Scientist: The target is an acylphosphatase from Weissella: MQQAVRMNVFGRVQGVGFRWAARQLAERLNIKGYVVNKDDGSVLIEAQGEQADLRKFMAQVEIGPSNGTKVHHVMISSLEVNPEHTVFKIY

The starting binder is a nanobody: EVQLVESGGGLVQAGESLRLSCAASGSISGIDMWGWYRQPPGKQREGVAAITENNIAFYAESVKGRFAISKANAKNTVYLQMNSLRPEDTAVYYCKVLQGLDSYWGQGTQVTVSS

Computed backbone of the complex, before any changes:
Amino acid sequence: MQQAVRMNVFGRVQGVGFRWAARQLAERLNIKGYVVNKDDGSVLIEAQGEQADLRKFMAQVEIGPSNGTKVHHVMISSLEVNPEHTVFKIY
Amino acid sequence: EVQLVESGGGLVQAGESLRLSCAASGSISGIDMWGWYRQPPGKQREGVAAITENNIAFYAESVKGRFAISKANAKNTVYLQMNSLRPEDTAVYYCKVLQGLDSYWGQGTQVTVSS
């Protein structure tokens, strides 16, 4: 079953390779969507995929997808699946 | 609603081990993920380890190889085995669950590692 979520990730998450690591993780788990830095220092992810794979993606993001990241807080909300997402992009 | 109770914290010397436990009660069906977080003195909370419903575990880089997360499904309890403890592991440790998209947190247990 496909599911989609928005994740607003707060912490030491910009300038530390977070977006690159998130894309690599998404590719391994067949997660589509995108990741982008926000002006307030947080990172926004919109992610969709199979429910079990999406849960793995979310768990790794909560902990930090790469060395050097420190995730303090993640706000998660539901999204409708968008069939136009076919890859996972860095913006 | 899920209620979480942590235990196992304490004062230890560097190099020693502790095992934290977190027992869940209340409306506990449908928990998707269990996690351990910590808040070092004067710092913001950070993720330490997480385990999914199907027992896939993830660790912060600073604790890989030293900490192990596990669950006992029959007891609705998650554990954090903390080996080779260091002064920088000193923090209040919190248990968290994700049930659907709702998060529930425990009250925290203090771990203090002295040199």

Where do they meet?

Colleague: On a target helix running through Ala52, Arg55 and Glu62 to Ile63, and the strand residues nearby, including Lys70 to Ser78. Numbering is sequential along each chain, not an antibody scheme. All structures and binding effects here are computed, not measured. Substitutions are always in the nanobody, and their contact partners belong to the target. The template is the best design so far.

Scientist: What about asparagine in place of Lys96 and isoleucine in place of Leu101?

Colleague: In CDR3, Lys96 forms a salt bridge with Glu62, while Leu101 rests against Ile76, Ser77 and Ser78. The variant is predicted to bind far worse, with no reliable pose. Losing the charge pair is a plausible cause, though isoleucine's different branching may contribute.

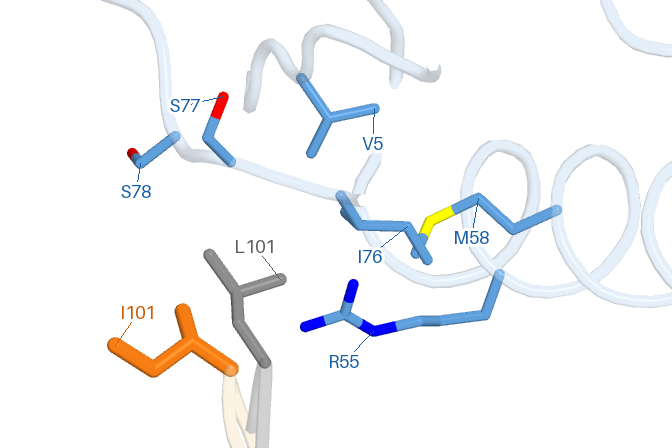
Isoleucine in place of Leu101, overlaid on the template's pose near target Ile76, Ser77 and Ser78, with the old side chain gray, the new orange and the target blue. The close-ups each come from a single predicted structure, whose polar contacts are dashed; only those that persist from model to model count as bonds in the text.

Scientist: And leucine in place of Phe58, with tyrosine in place of Lys96?

Colleague: Phe58, in CDR2, lies across Lys56, Ala59 and Gln60, and Lys96 pairs with Glu62. This combination is computed to be highly unfavorable. Its placement is uncertain, but giving up both an aromatic surface and a positive charge could explain the result.

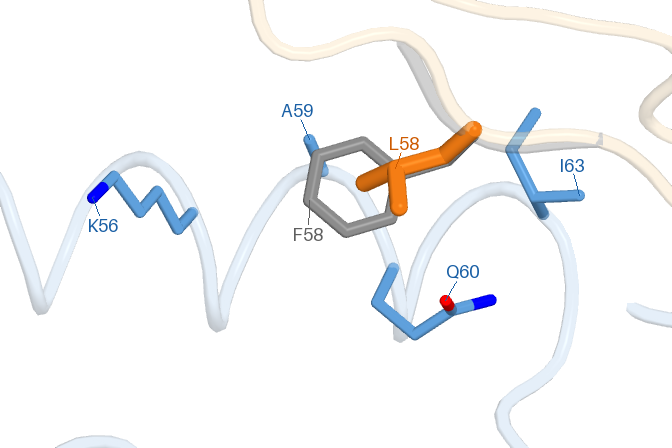
Leucine in place of Phe58, overlaid on the template's pose beside target Lys56, Ala59 and Gln60.

Scientist: Suppose we put methionine in place of Thr52 and proline in place of Gly100?

Colleague: Thr52, in CDR2, grazes Arg55 and Ala59; Gly100, in CDR3, just reaches Arg55. The pair is predicted to be strongly deleterious, and no dependable pose emerges. Methionine might crowd the helix, or proline might distort the loop.

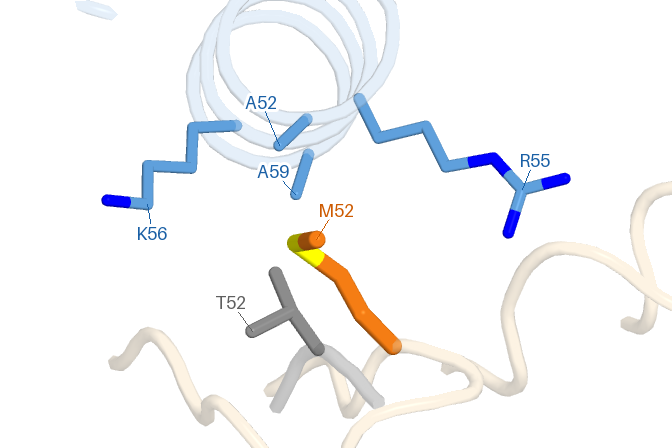
Methionine in place of Thr52, near target Arg55 and Ala59.

Scientist: How about tyrosine in place of both Ala50 and Phe58?

Colleague: Ala50, in CDR2, sits against Ile63, and Phe58 covers Lys56, Ala59 and Gln60. The variant is predicted to bind worse, without a settled pose. Perhaps a ring cannot fit where alanine's methyl group does.

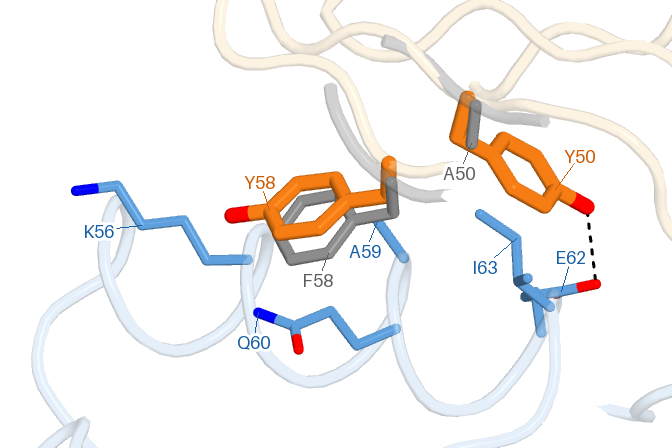
Tyrosines in place of Ala50 and Phe58, near target Ala59, Gln60 and Ile63.

Scientist: What happens with tryptophan in place of Thr52 and leucine in place of Phe58?

Colleague: Thr52 brushes the same helix that Phe58 lies on. Together the substitutions are computed to be very unfavorable, leaving the pose unresolved. Excess bulk at 52 and the missing ring at 58 are both suspects.

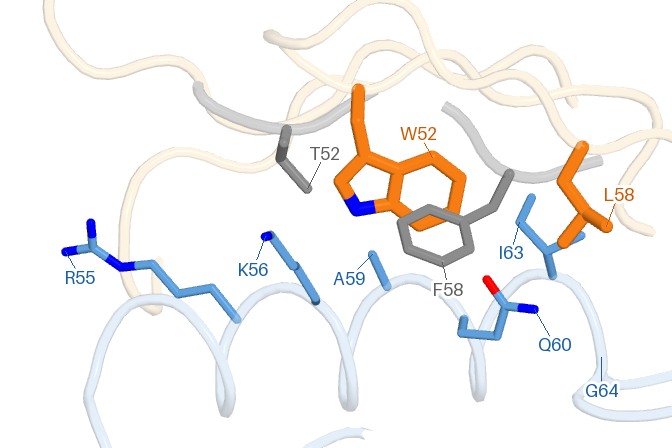
Tryptophan in place of Thr52 and leucine in place of Phe58, near target Arg55, Lys56 and Ala59.

Scientist: And tyrosine in place of Asp32, with phenylalanine in place of Leu98?

Colleague: Asp32, in CDR1, lies against Arg55 and forms a salt bridge with it. Leu98, in CDR3, only skims Met58. The change is predicted to be about neutral, so the template stays. Tyr32 still touches Arg55 without the bridge, and Phe98 meets Glu62. The added packing may offset the lost charge pair.

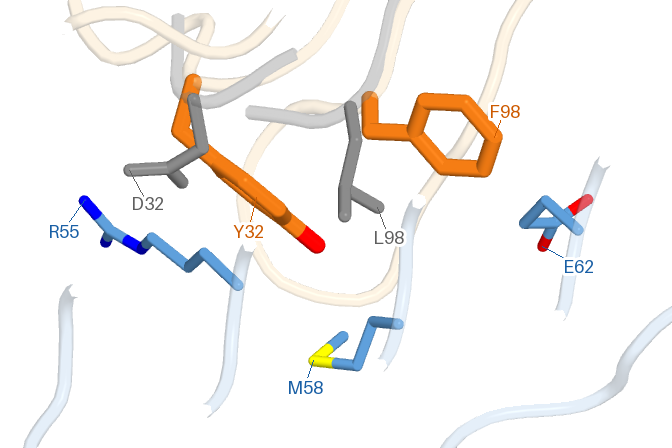
Tyrosine in place of Asp32 and phenylalanine in place of Leu98, with target Arg55, Met58 and Glu62.

Scientist: What of histidine in place of Phe58 and leucine in place of Tyr59?

Colleague: Phe58 spans Lys56, Ala59 and Gln60, while its neighbor Tyr59 hardly reaches Ile63. This variant is predicted to bind worse, and its position is uncertain. A smaller, more polar ring may cover the helix less well, though the leucine could also matter.

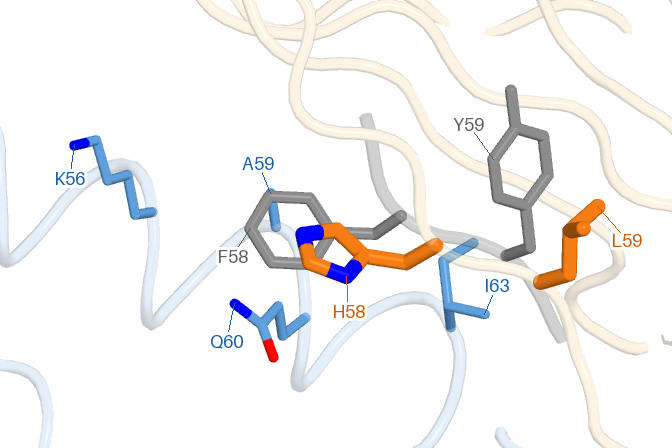
Histidine in place of Phe58 and leucine in place of Tyr59, near target Lys56, Ala59, Gln60 and Ile63.

Scientist: How does isoleucine in place of Met33 fare, with alanine in place of Asn54?

Colleague: Met33, in CDR1, contacts Ala59 and Glu62; Asn54, in CDR2, has no lasting partner. The variant is predicted to bind better and becomes the template. Ile33 nestles against Met58 and Ala59, while Ala54 stays free. That suggests a better hydrophobic fit at 33, although neither substitution appears alone.

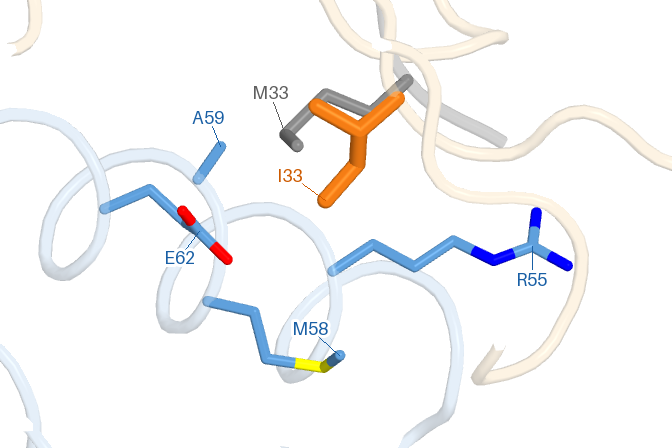
Isoleucine in place of Met33, with target Met58, Ala59 and Glu62.

Scientist: Then glycine in place of Ala50 and phenylalanine in place of Leu101?

Colleague: In this template Ala50 touches Ile63, and Leu101 touches Ser77 and Ser78. The pair is predicted to be severely deleterious, with no trustworthy pose. Glycine may leave a gap, or phenylalanine may sit poorly against the strand.

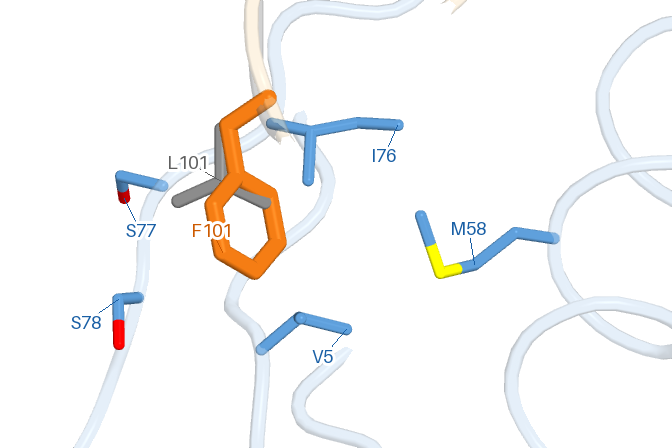
Phenylalanine in place of Leu101, near target Ile76, Ser77 and Ser78.

Scientist: What about just glutamate in place of Leu98?

Colleague: Leu98 now leans on Ile76. The substitution is computed to be highly unfavorable, and no clear pose remains. Probably a carboxylate is costly to bury beside hydrophobic Ile76 and Met58, and the target's Glu62 may repel it.

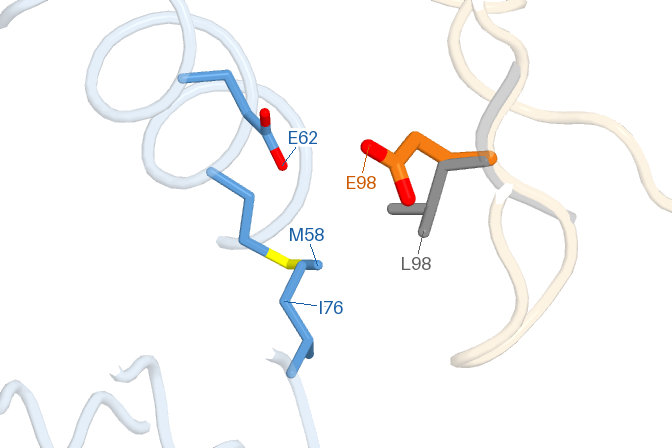
Glutamate in place of Leu98, overlaid on the template's pose near target Met58, Glu62 and Ile76.

Scientist: And tyrosine in place of Phe58, with arginine in place of Lys96?

Colleague: Phe58 still covers Lys56, Ala59 and Gln60, and Lys96 bridges to Glu62. The variant is predicted to bind worse. Yet Tyr58 keeps those contacts and adds a hydrogen bond to the Lys56 backbone, and Arg96 keeps the bridge. The contacts don't explain the decline.

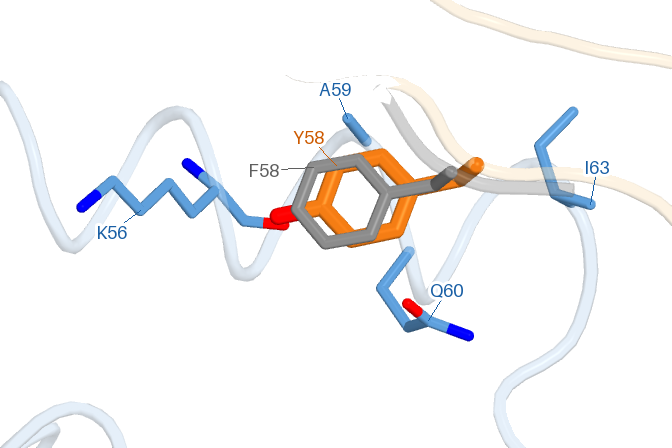
Tyrosine in place of Phe58, with target Lys56, Ala59 and Gln60.

Scientist: Suppose we take leucine in place of Glu53 and serine in place of Gly100?

Colleague: Glu53, in CDR2, only grazes Arg55, and Gly100 has no steady partner here. This variant is predicted to bind far better, and both substitutions enter the template. Leu53 packs against Arg55, as do Ile33 and Thr52 now, and Leu98 gains Met58. Arginine's long carbon chain may welcome nonpolar neighbors. Ser100 makes no lasting contact but could help by shaping its loop.

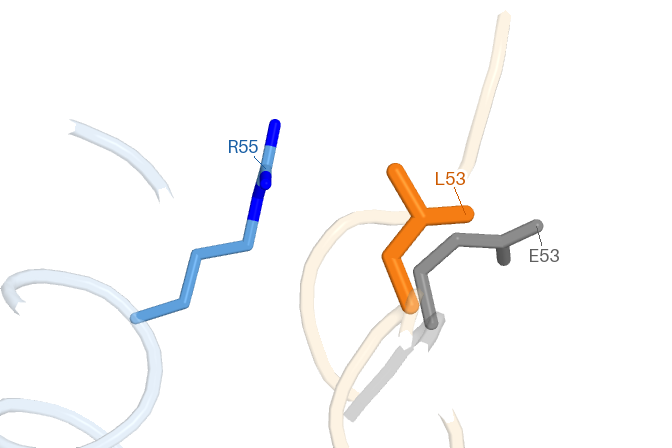
Leucine in place of Glu53, beside target Arg55.

Scientist: What about glutamine in place of Leu53 and isoleucine in place of Phe58?

Colleague: Leu53 rests on Arg55, and Phe58 on Lys56, Ala59 and Gln60. The combination is predicted to be deleterious. Gln53 scarcely reaches Arg55, and Ile58 trades Lys56 for Ile63. Asp32 gains packing on Arg55, but Ile33 loses Met58, and framework Tyr37 and Glu46 lose a hydrogen bond to Glu62's backbone and packing on Lys70, respectively. The nanobody seems to sit less snugly.

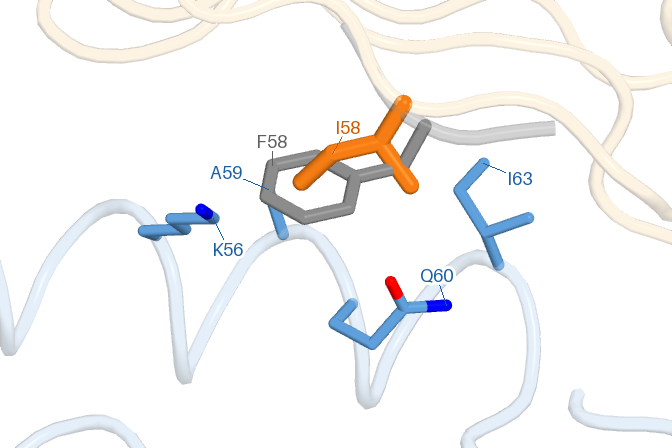
Isoleucine in place of Phe58, with target Lys56, Ala59, Gln60 and Ile63.

Scientist: And glutamate in place of Ala54 alone?

Colleague: Ala54 has no steady contact. The substitution is computed to be favorable and joins the template. Glu54 touches the target's Ala52 and forms a salt bridge with Arg55. Asp32 also gains packing on Arg55, though Glu46 loses its packing on Lys70. The new charge pair is the likely benefit.

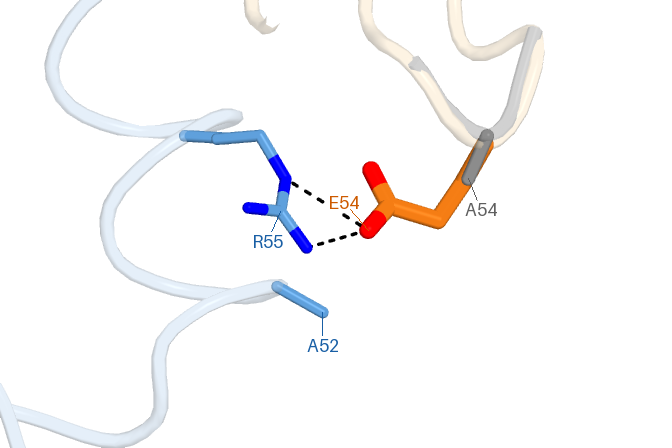
Glutamate in place of Ala54, with target Ala52 and Arg55.

Scientist: How about tryptophan in place of Asp32 and glutamine in place of Leu101?

Colleague: Asp32 packs and pairs with Arg55; Leu101 contacts Val5, Ile76 and Ser78. The variant is predicted to bind much worse. Trp32 reaches Gln3, Arg55 and Met58 without a salt bridge, and Gln101 trades Val5 for Ser77. Gln44 gains His72, but Tyr37 loses it, Leu98 loses Met58, and Gly47 loses its backbone hydrogen bond with Val71. Tyrosine at 32 is tolerated in the earlier pair, so tryptophan's bulk or glutamine's polarity may matter more than the missing bridge.

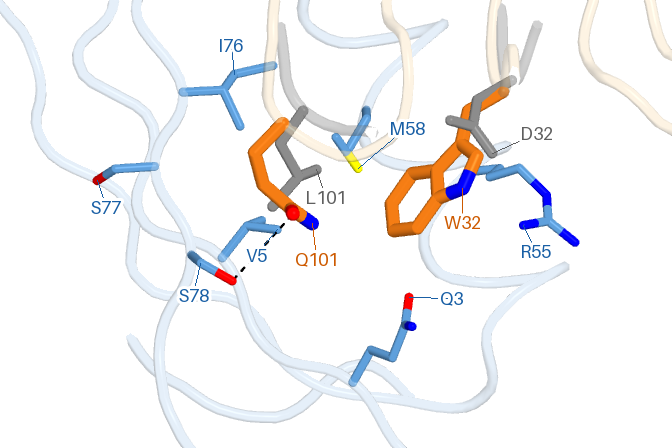
Tryptophan in place of Asp32 and glutamine in place of Leu101, with target Gln3, Val5, Arg55 and Ile76.

Scientist: And methionine in place of Leu53, with arginine in place of Glu54?

Colleague: Both touch Arg55, Glu54 through a salt bridge, and Glu54 also meets Ala52. The pair is computed to be unfavorable. Met53 finds no steady partner, Arg54 merely brushes Ala52, Tyr37 loses His72, and Leu98 loses Met58. Charge repulsion from Arg55 and lost packing probably both contribute.

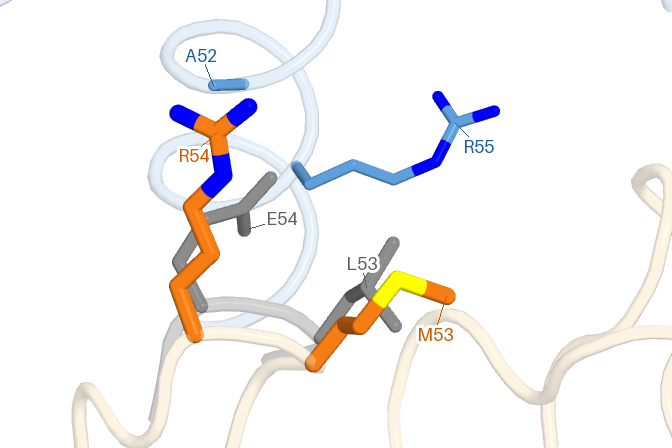
Methionine in place of Leu53 and arginine in place of Glu54, near target Ala52 and Arg55.

Scientist: Which design comes out best overall?

Colleague: The one carrying Ile33, Leu53, Glu54 and Ser100, which has a confidently modelled interface and is predicted to bind far better than the start: EVQLVESGGGLVQAGESLRLSCAASGSISGIDIWGWYRQPPGKQREGVAAITLENIAFYAESVKGRFAISKANAKNTVYLQMNSLRPEDTAVYYCKVLQSLDSYWGQGTQVTVSS

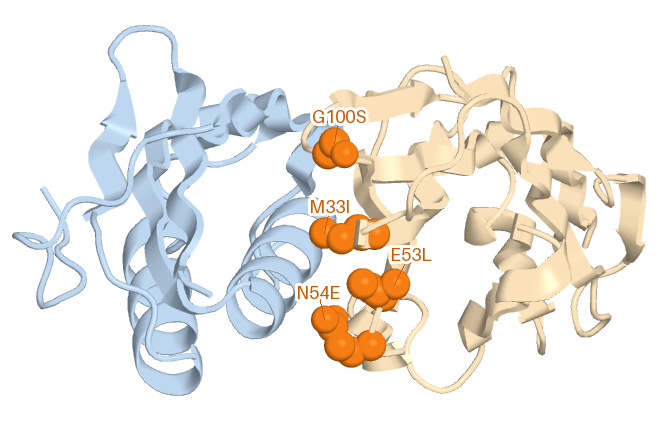
The final complex, with the target pale blue, the nanobody pale orange and side chains differing from the start as orange spheres.

Scientist: So what does this target want from a binder?

Colleague: The predictions favor surrounding the target's Arg55 with acids at binder positions 32 and 54 and packing from Ile33, Thr52 and Leu53. Along the helix, they favor small Ala50 against Ala59 and Ile63, Phe58 across Lys56, Ala59 and Gln60, and Lys96 paired with Glu62. Hydrophobic Leu98 and Leu101 cover the target's Met58, Ile76 and Val5. The framework contributes too: Tyr37 hydrogen-bonds to Glu62, Glu46 pairs with Lys70, and Arg45 and Gly47 bond to the backbone of His72 and Val71.

The clearest thing to avoid is an acid at 98. Variants that enlarge Thr52, put a positive charge at 54, or replace Ala50, Phe58, Lys96 or Leu101 are also predicted to bind worse, but each carries a second substitution, so those warnings are less certain.